Side-chain chemistry of a nanobody against a cupin domain

How does one protein take hold of another when the surface on offer is mostly β-strand? Backbone groups, nonpolar side chains and charges lie close together there, and any polar group that gets covered gives up water and needs something in return. That was the problem posed by our target, a cupin type-2 domain-containing protein from Actinomycetes.

The target sequence: MAISETQIDNGIFRVTKWVIEPGGAIPMHRHEFEYVVVPLVNDTMYVTNADGSEIAAELRIGQSYTRPAGAEHTVANRGTATIVFVETEKLS

The starting binder, a nanobody of 123 residues: EVQLVESGGGVVQPGRSLRLSCAASGFTIRRSVMHWVRQAPGKGLEWIGNIFNGNFKEYNPSLKSLVTISRDDSTNTLYLQMNSLRAEDTAIYYCARGDAGSTIASPGYFDYWGKGTLVTVSS

Predicted complex (target, then binder):
């Protein structure tokens, strides 16, 4: 199961906290905006892109990264611990 | 001009470890998305992983337990550490730069490639 909570949406930034339980996933979704990800745990998440390719992304607490707009993928937790991260989208 | 030169390949026994290097010139690898890719004899290209945004890393799930990508910004050098090598890891290993900073795990999105370094895992 994956749960989201939008913490900020002020027309400039939209900040969403994501919680993915063990065995859970965020289903296929497309990012309309460039965004920053801030991991809150050390873990590995598995990303399946729209073309079917799959990656293992290593999350490290506080080690932020960016992604361009247009990414379309699923995000899966295949481990035994809960994955938590914050996404900040640049709306303008 | 952009150049990528891989080194560190050679013949290695199964179960051993090997570290490959990719010396970059003409651009700063810290500001780029850098990828490792390999091609086994008679096979297509297989993406291994990338490093970008300072120290963020992504891996091919089938290889992530065997490899670690790192870099040294002071020498502008990318590394691939490979452990517990098997015969199926025999391949030419390439480093490549993502076109326009692409993190996409597909060779069509790379603008510069090294010439490759051969790793042979054999007793």
């Amino acid at each position: 199961m994956a749960i989201s909570e939008t913490q900020i949406d002020n027309g400039i930034f939209r900040v969403t906290k994501w919680v993915i339980e063990p065995g859970g996933a965020i289903p296929m979704h497309r990012h309309e905006f460039e965004y920053v990800v801030v991991p809150l745990v050390n873990d590995t998440m598995y990303v399946t892109n729209a073309d079917g390719s799959e990656i293992a992304a290593e999350l490290r607490i506080g080690q932020s990264y960016t992604r361009p707009a247009g990414a379309e993928h699923t995000v899966a937790n295949r481990g035994t611990a809960t994955i938590v991260f914050v996404e900040t989208e640049k709306l303008s | 001009e952009v150049q990528l030169v891989e080194s560190g390949g050679g013949v290695v026994q199964p179960g051993r470890s090997l570290r490959l290097s990719c010396a970059a010139s003409g651009f700063t690898i810290r500001r780029s998305v850098m990828h490792w890719v390999r091609q086994a004899p008679g096979k297509g290209l297989e993406w291994i992983g990338n490093i970008f945004n300072g120290n963020f890393k992504e891996y091919n799930p089938s290889l992530k337990s065997l490899v670690t990508i790192s870099r040294d910004d002071s020498t502008n050098t990318l590394y691939l550490q490979m452990n517990s090598l098997r015969a199926e890891d025999t391949a030419i290993y390439y480093c490549a730069r993502g076109d326009a900073g692409s993190t996409i795990a597909s060779p069509g999105y790379f603008d510069y490639w090294g010439k490759g370094t051969l790793v042979t895992v054999s007793s």

All structures and binding changes here were computed, and none was measured. Residues are numbered sequentially along each chain, without an antibody numbering scheme. A script chose the edits, and each mutant was made from, and compared with, the best design so far, which I will call the parent.

In the starting model, the binder's CDR2 loop lay along a target strand, with binder K57 and Y59 hydrogen-bonded, backbone to backbone, to target E58 and A56. Framework residues added packing, and T103 in the binder's CDR3 reached target R67. Both chains had an E58, so keep an eye on which is which.

We begin with Y59I in CDR2, a mutant predicted to bind less strongly than the parent. The tyrosine had made its backbone bond to target A56 while resting against target E58, and with isoleucine the binder could not be placed reliably. Isoleucine has the same backbone groups, so the loss probably came from the missing ring or from branching close to the main chain.

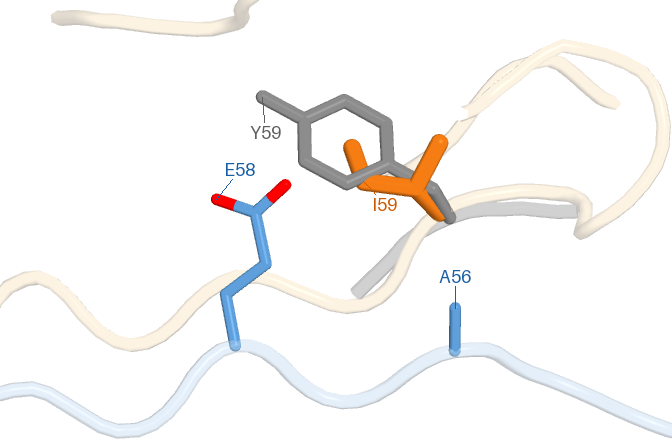
Y59I is shown with the old side chain in gray, the new one in orange, and target A56 and E58 in blue. Only one of the repeated predictions is pictured each time, with dashes for its possible hydrogen bonds; the text counts only contacts that most of the models share.

For A100P in CDR3, the predicted outlook for binding was positive, and this mutant became the parent. Neither alanine nor proline kept up contact with the target, so the contacts do not explain the gain. Proline restricts the backbone and may have steadied the loop.

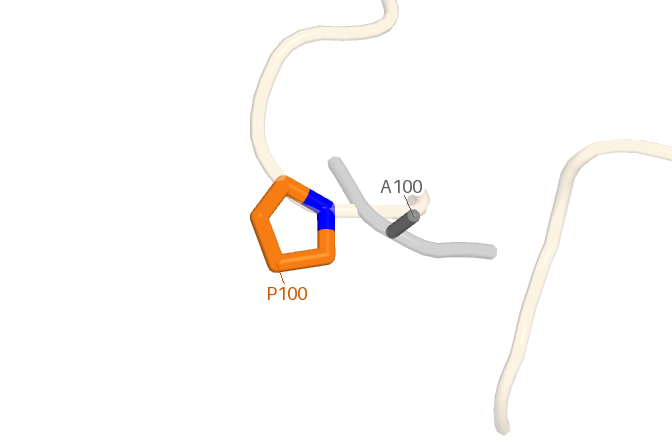
A100P is shown with no target residue near enough to be drawn.

E58K in CDR2 appeared highly detrimental to modelled binding. The binder's glutamate had lain against target I55 and A57 and formed a salt bridge with target R67, whereas the lysine mutant had no dependable pose. Reversing the charge presumably turned an attraction to that arginine into a repulsion.

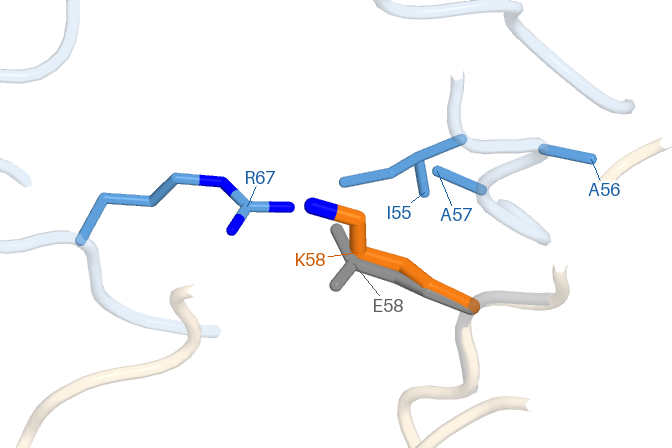
E58K is laid onto the parent's pose beside target I55, A56, A57 and R67.

What E58Y did, basically, was cut predicted binding sharply. No convincing complex emerged. Tyrosine offers surface for packing, but it is neutral and could not have replaced the salt bridge, which suggests that avoiding repulsion was not enough.

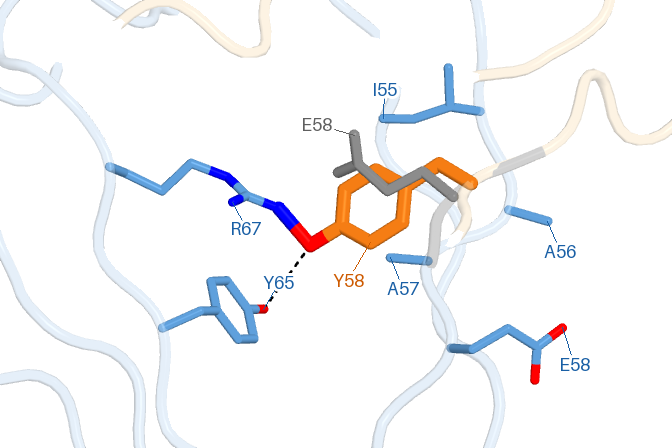
E58Y is shown among target residues including I55, A57, Y65 and R67.

When G54P+N55D was made in CDR2, binding was expected to be far poorer. Both original residues had only grazed target Q63, yet the mutant's placement became uncertain. Glycine allows backbone angles that proline forbids, so the loop may have been distorted, although the new negative charge could also have been responsible.

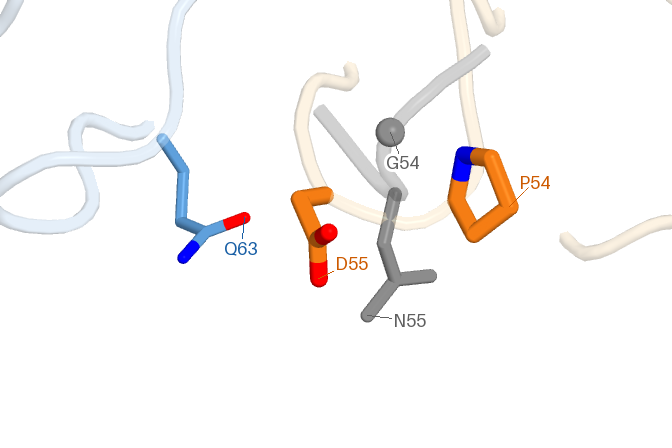
G54P+N55D is shown near target Q63.

With E58W installed, the nanobody was predicted to be an inferior binder. Tryptophan kept the packing on target I55 and A57, added target E58 and Y65, and hydrogen-bonded to the backbone of target E58, but the salt bridge was gone. Its neighbours shifted too. Binder N53 gained a bond to the backbone of target S64, binder F56 exchanged target A57 and Y65 for R60 and Q63, and binder K57 lost its backbone pairing. The new contacts seem to have repaid only part of the cost.

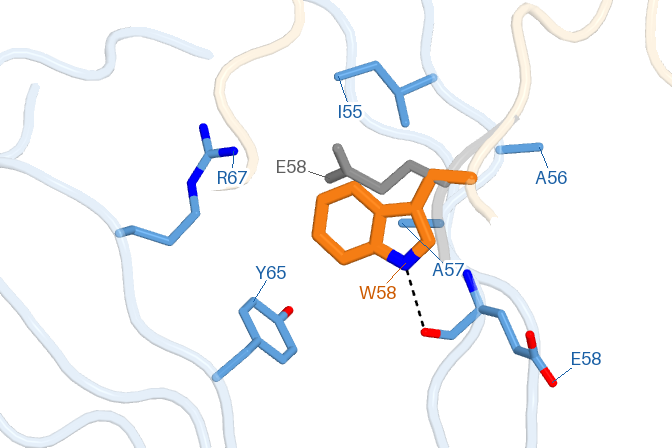
E58W is shown with target residues including I55, A57, E58, Y65 and R67.

The E58I mutant was computed to bind much less strongly than the parent. Isoleucine might seem a natural partner for target I55 and A57, but no trustworthy arrangement was found. Nonpolar character apparently could not substitute for pairing with target R67.

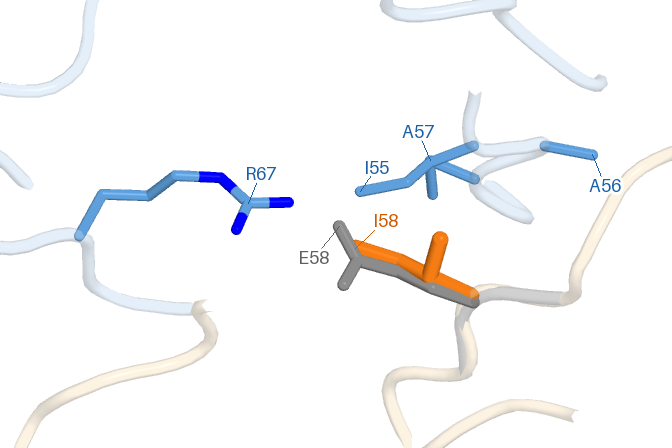
E58I is superimposed on the parent's pose with target I55, A56, A57 and R67.

For F56K in CDR2, the modelled binding outlook was strongly negative. Phenylalanine had nestled against target A57, E58 and Y65, and the lysine mutant could not be positioned with confidence. A flexible, charged chain was probably a poor replacement for a flat ring, even with a target glutamate nearby.

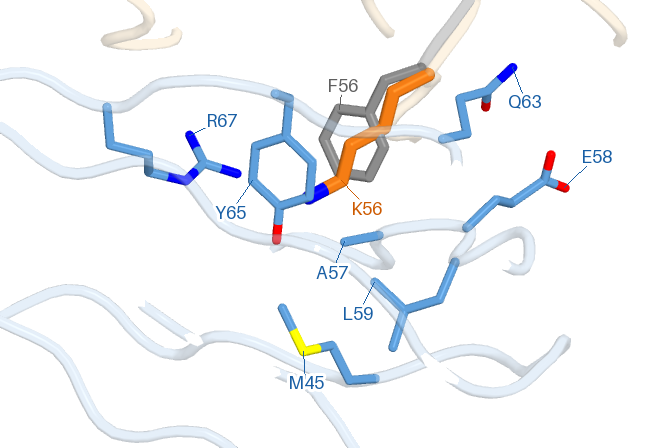
F56K is laid onto the parent's pose among target residues including A57, E58 and Y65.

A105V in CDR3 appeared beneficial to predicted binding, and it joined A100P in the parent. Alanine had made no lasting contact, while valine reached target I55. Binder T103 lost its hydrogen bond to target R67, but the added nonpolar packing seems to have outweighed that.

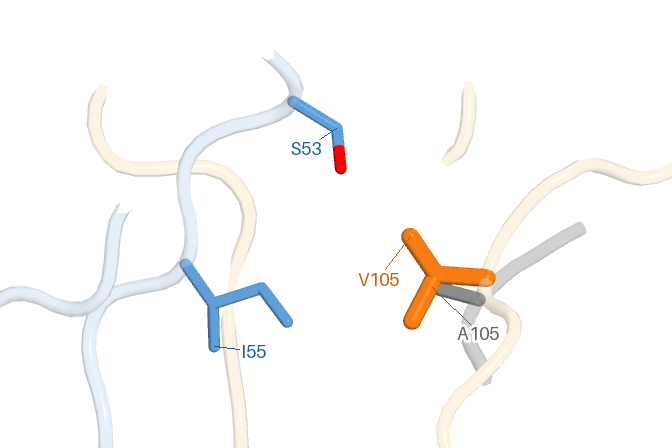
A105V is shown beside target S53 and I55.

What G54L+T103V did was leave computed binding about as it was, so the parent stayed. In CDR2, leucine gave up the backbone hydrogen bond that glycine made to target Q63 in this parent. In CDR3, valine kept threonine's packing on target R67 and P68 and added A71. A loss and a gain may have cancelled, or neither may have mattered much.

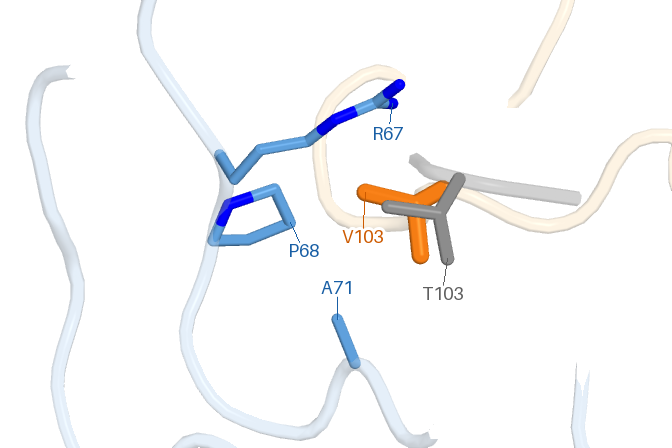
T103V is shown with target R67, P68 and A71.

When N53I was made in CDR2, binding was expected to be comparable, and the edit was not kept. Asparagine had touched target Y65 and hydrogen-bonded to the backbone of target T66, while isoleucine held no steady contact. Perhaps that bond was worth little more than the bonds to water it replaced.

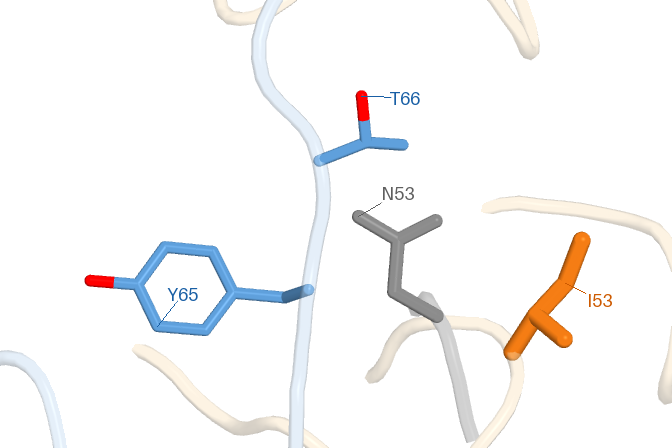
N53I is shown near target Y65 and T66.

With E58R installed, the model gave a far inferior binder. Where glutamate had packed on the target strand and paired with target R67, there was now no reliable pose. As with lysine, a positive charge facing that arginine was the likely trouble.

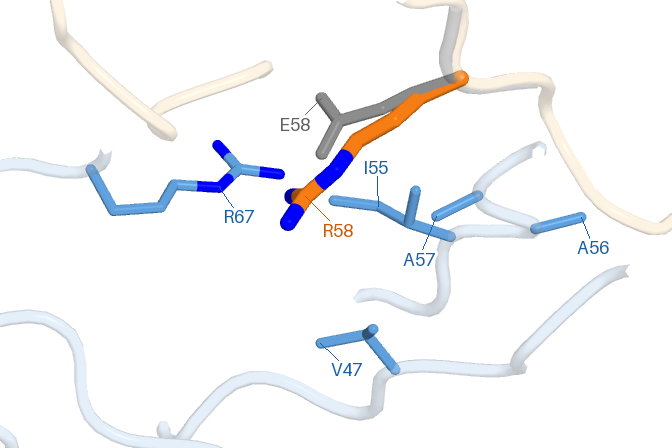
E58R is overlaid on the parent's pose with target residues including I55, A57 and R67.

The Y59A mutant was predicted to bind far less strongly than the parent, and its docking was uncertain. Alanine removes nearly all of the side chain that had leaned on target E58. Taken with Y59I, this suggests that the ring supplied useful packing and perhaps held the backbone in line with target A56.

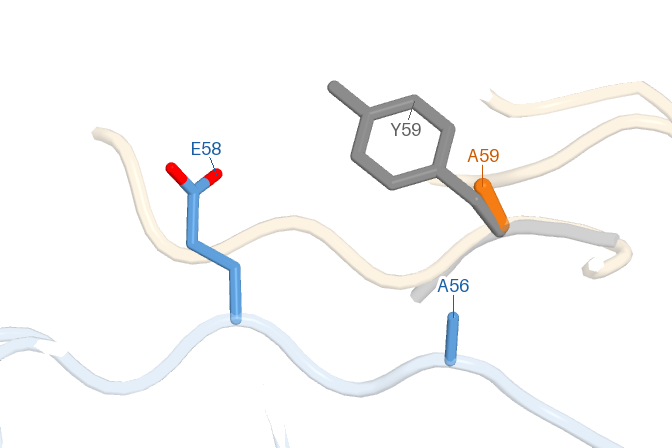
Y59A is shown beside target A56 and E58.

For N53L+S102A, the computed outlook was roughly neutral, and the parent was retained. Leucine dropped asparagine's contacts with target Y65 and T66, and alanine in CDR3 lost serine's faint touch on target P68. Meanwhile binder F52 gained packing on target Y65, and binder F56 gained packing on target E58 and a backbone hydrogen bond to target Q63. Those neighbours may have made up the difference.

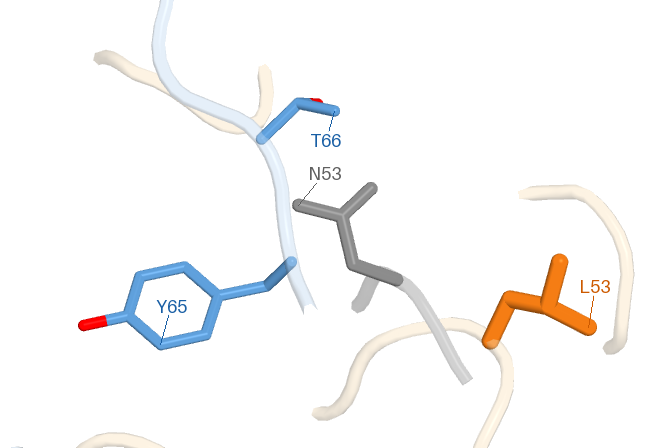
N53L is shown with target Y65 and T66.

N53Q+F56E appeared severely detrimental to predicted binding. The original residues had contacted target A57, Y65 and T66, and the mutant yielded no credible complex. The edits were not separated, but position 53 had tolerated other changes while F56K had fared badly, so I suspect the exchange of the ring for a charge.

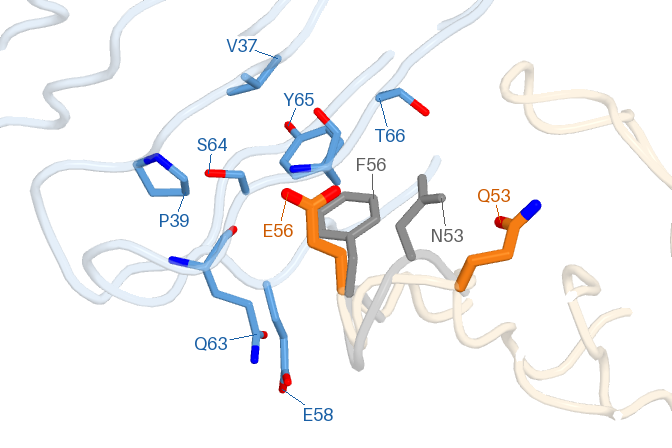
N53Q+F56E is laid onto the parent's pose among target residues including E58, Q63, Y65 and T66.

What S32Y+T103E did was boost modelled binding, and both edits passed into the parent. Position 32, in CDR1, had no regular target contact before or after. At position 103, threonine had packed against target R67 and P68. Glutamate lay against target N49, R67 and A71, hydrogen-bonded to target H73 and the backbone of target E72, and bonded through its own backbone to target N49. A carboxylate suits a patch with hydrogen-bond donors and a positive charge, which makes it the likelier contributor, though no mutant isolated it.

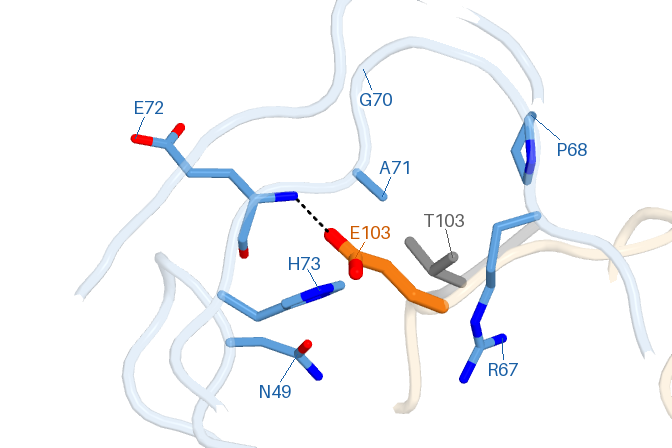
T103E is shown among target residues including N49, R67, A71, E72 and H73.

When E103F was made, binding was expected to be poorer. Phenylalanine settled against target P68, G70 and A71 and made none of glutamate's hydrogen bonds. Because binder Y32 remained, this comparison did show that glutamate was preferred to the ring, probably for those polar contacts.

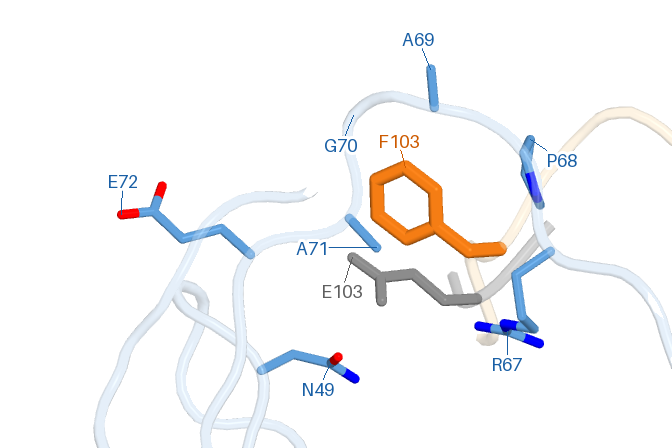
E103F is shown with target residues including N49, R67, P68, G70 and A71.

With F52W+E58Q installed in CDR2, the predicted result was a much inferior binder. Tryptophan sat against target R67, where phenylalanine had sat against target Y65, and binder N53 lost its hold on target Y65 and T66. Glutamine preserved the packing on target I55 and A57 without the salt bridge. That fits the other results at position 58, but the larger ring may share the blame.

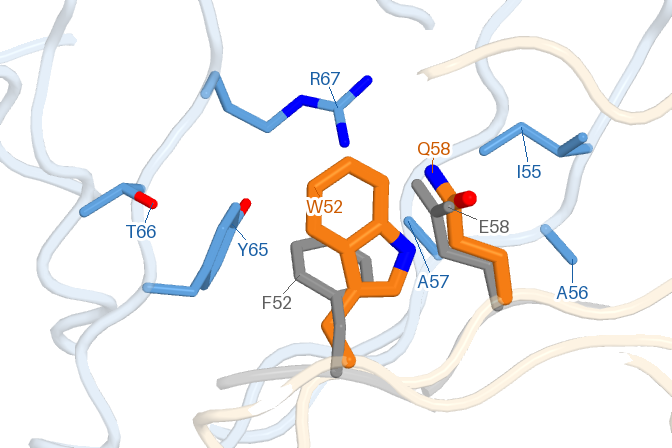
F52W+E58Q is shown among target residues including I55, A57, Y65, T66 and R67.

The S102T+E103R mutant was computed to bind far less strongly than the parent. Threonine lost the backbone hydrogen bond that serine now made to target R67. Arginine still bonded to target H73, but it gave up the bonds to target N49 and E72 and brought a positive charge close to target R67. Binder V105 also came away from target I55. Repulsion is a plausible cause, although the two edits cannot be disentangled.

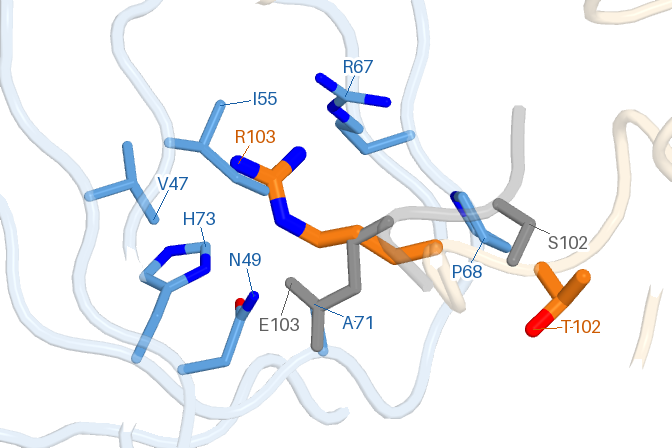
S102T+E103R is shown with target residues including N49, I55, R67 and H73.

The best design overall therefore carried S32Y+A100P+T103E+A105V. It was predicted to bind far better than the start, and its interface was modelled with confidence.

Its sequence: EVQLVESGGGVVQPGRSLRLSCAASGFTIRRYVMHWVRQAPGKGLEWIGNIFNGNFKEYNPSLKSLVTISRDDSTNTLYLQMNSLRAEDTAIYYCARGDPGSEIVSPGYFDYWGKGTLVTVSS

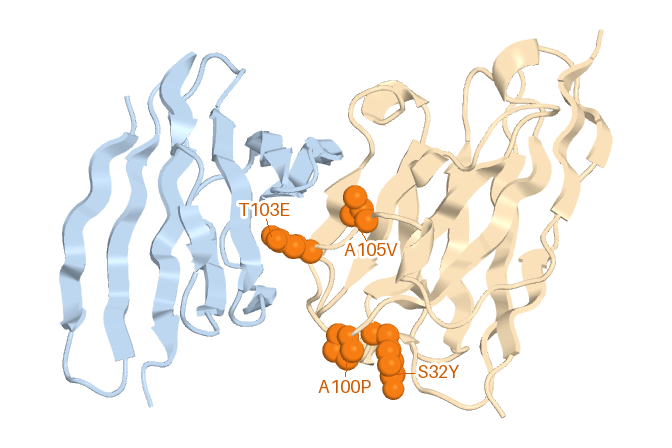
The whole final complex is shown with the target in pale blue, the binder in pale orange, and the side chains that differ from the start as orange spheres.

So what did this target want? The predictions favored a CDR2 paired with the target strand through the backbones of binder K57 and Y59, with aromatic side chains at binder positions 56 and 59 and a glutamate at 58 to meet target R67. Binder F52 and framework residues W47, P61 and K64 supplied further packing, though none was tested alone. In CDR3, the predictions favored proline at 100, valine at 105 against target I55, and glutamate at 103 among target N49, R67, E72 and H73. Binder position 53 was tolerant, and the value of binder Y32 remained unknown.

They argued against a charge in place of binder F56, a smaller aliphatic residue in place of binder Y59, the G54P+N55D pair, and every replacement tried for binder E58. Around target R67, they favored negative side chains at both binder positions 58 and 103, and positive ones at neither.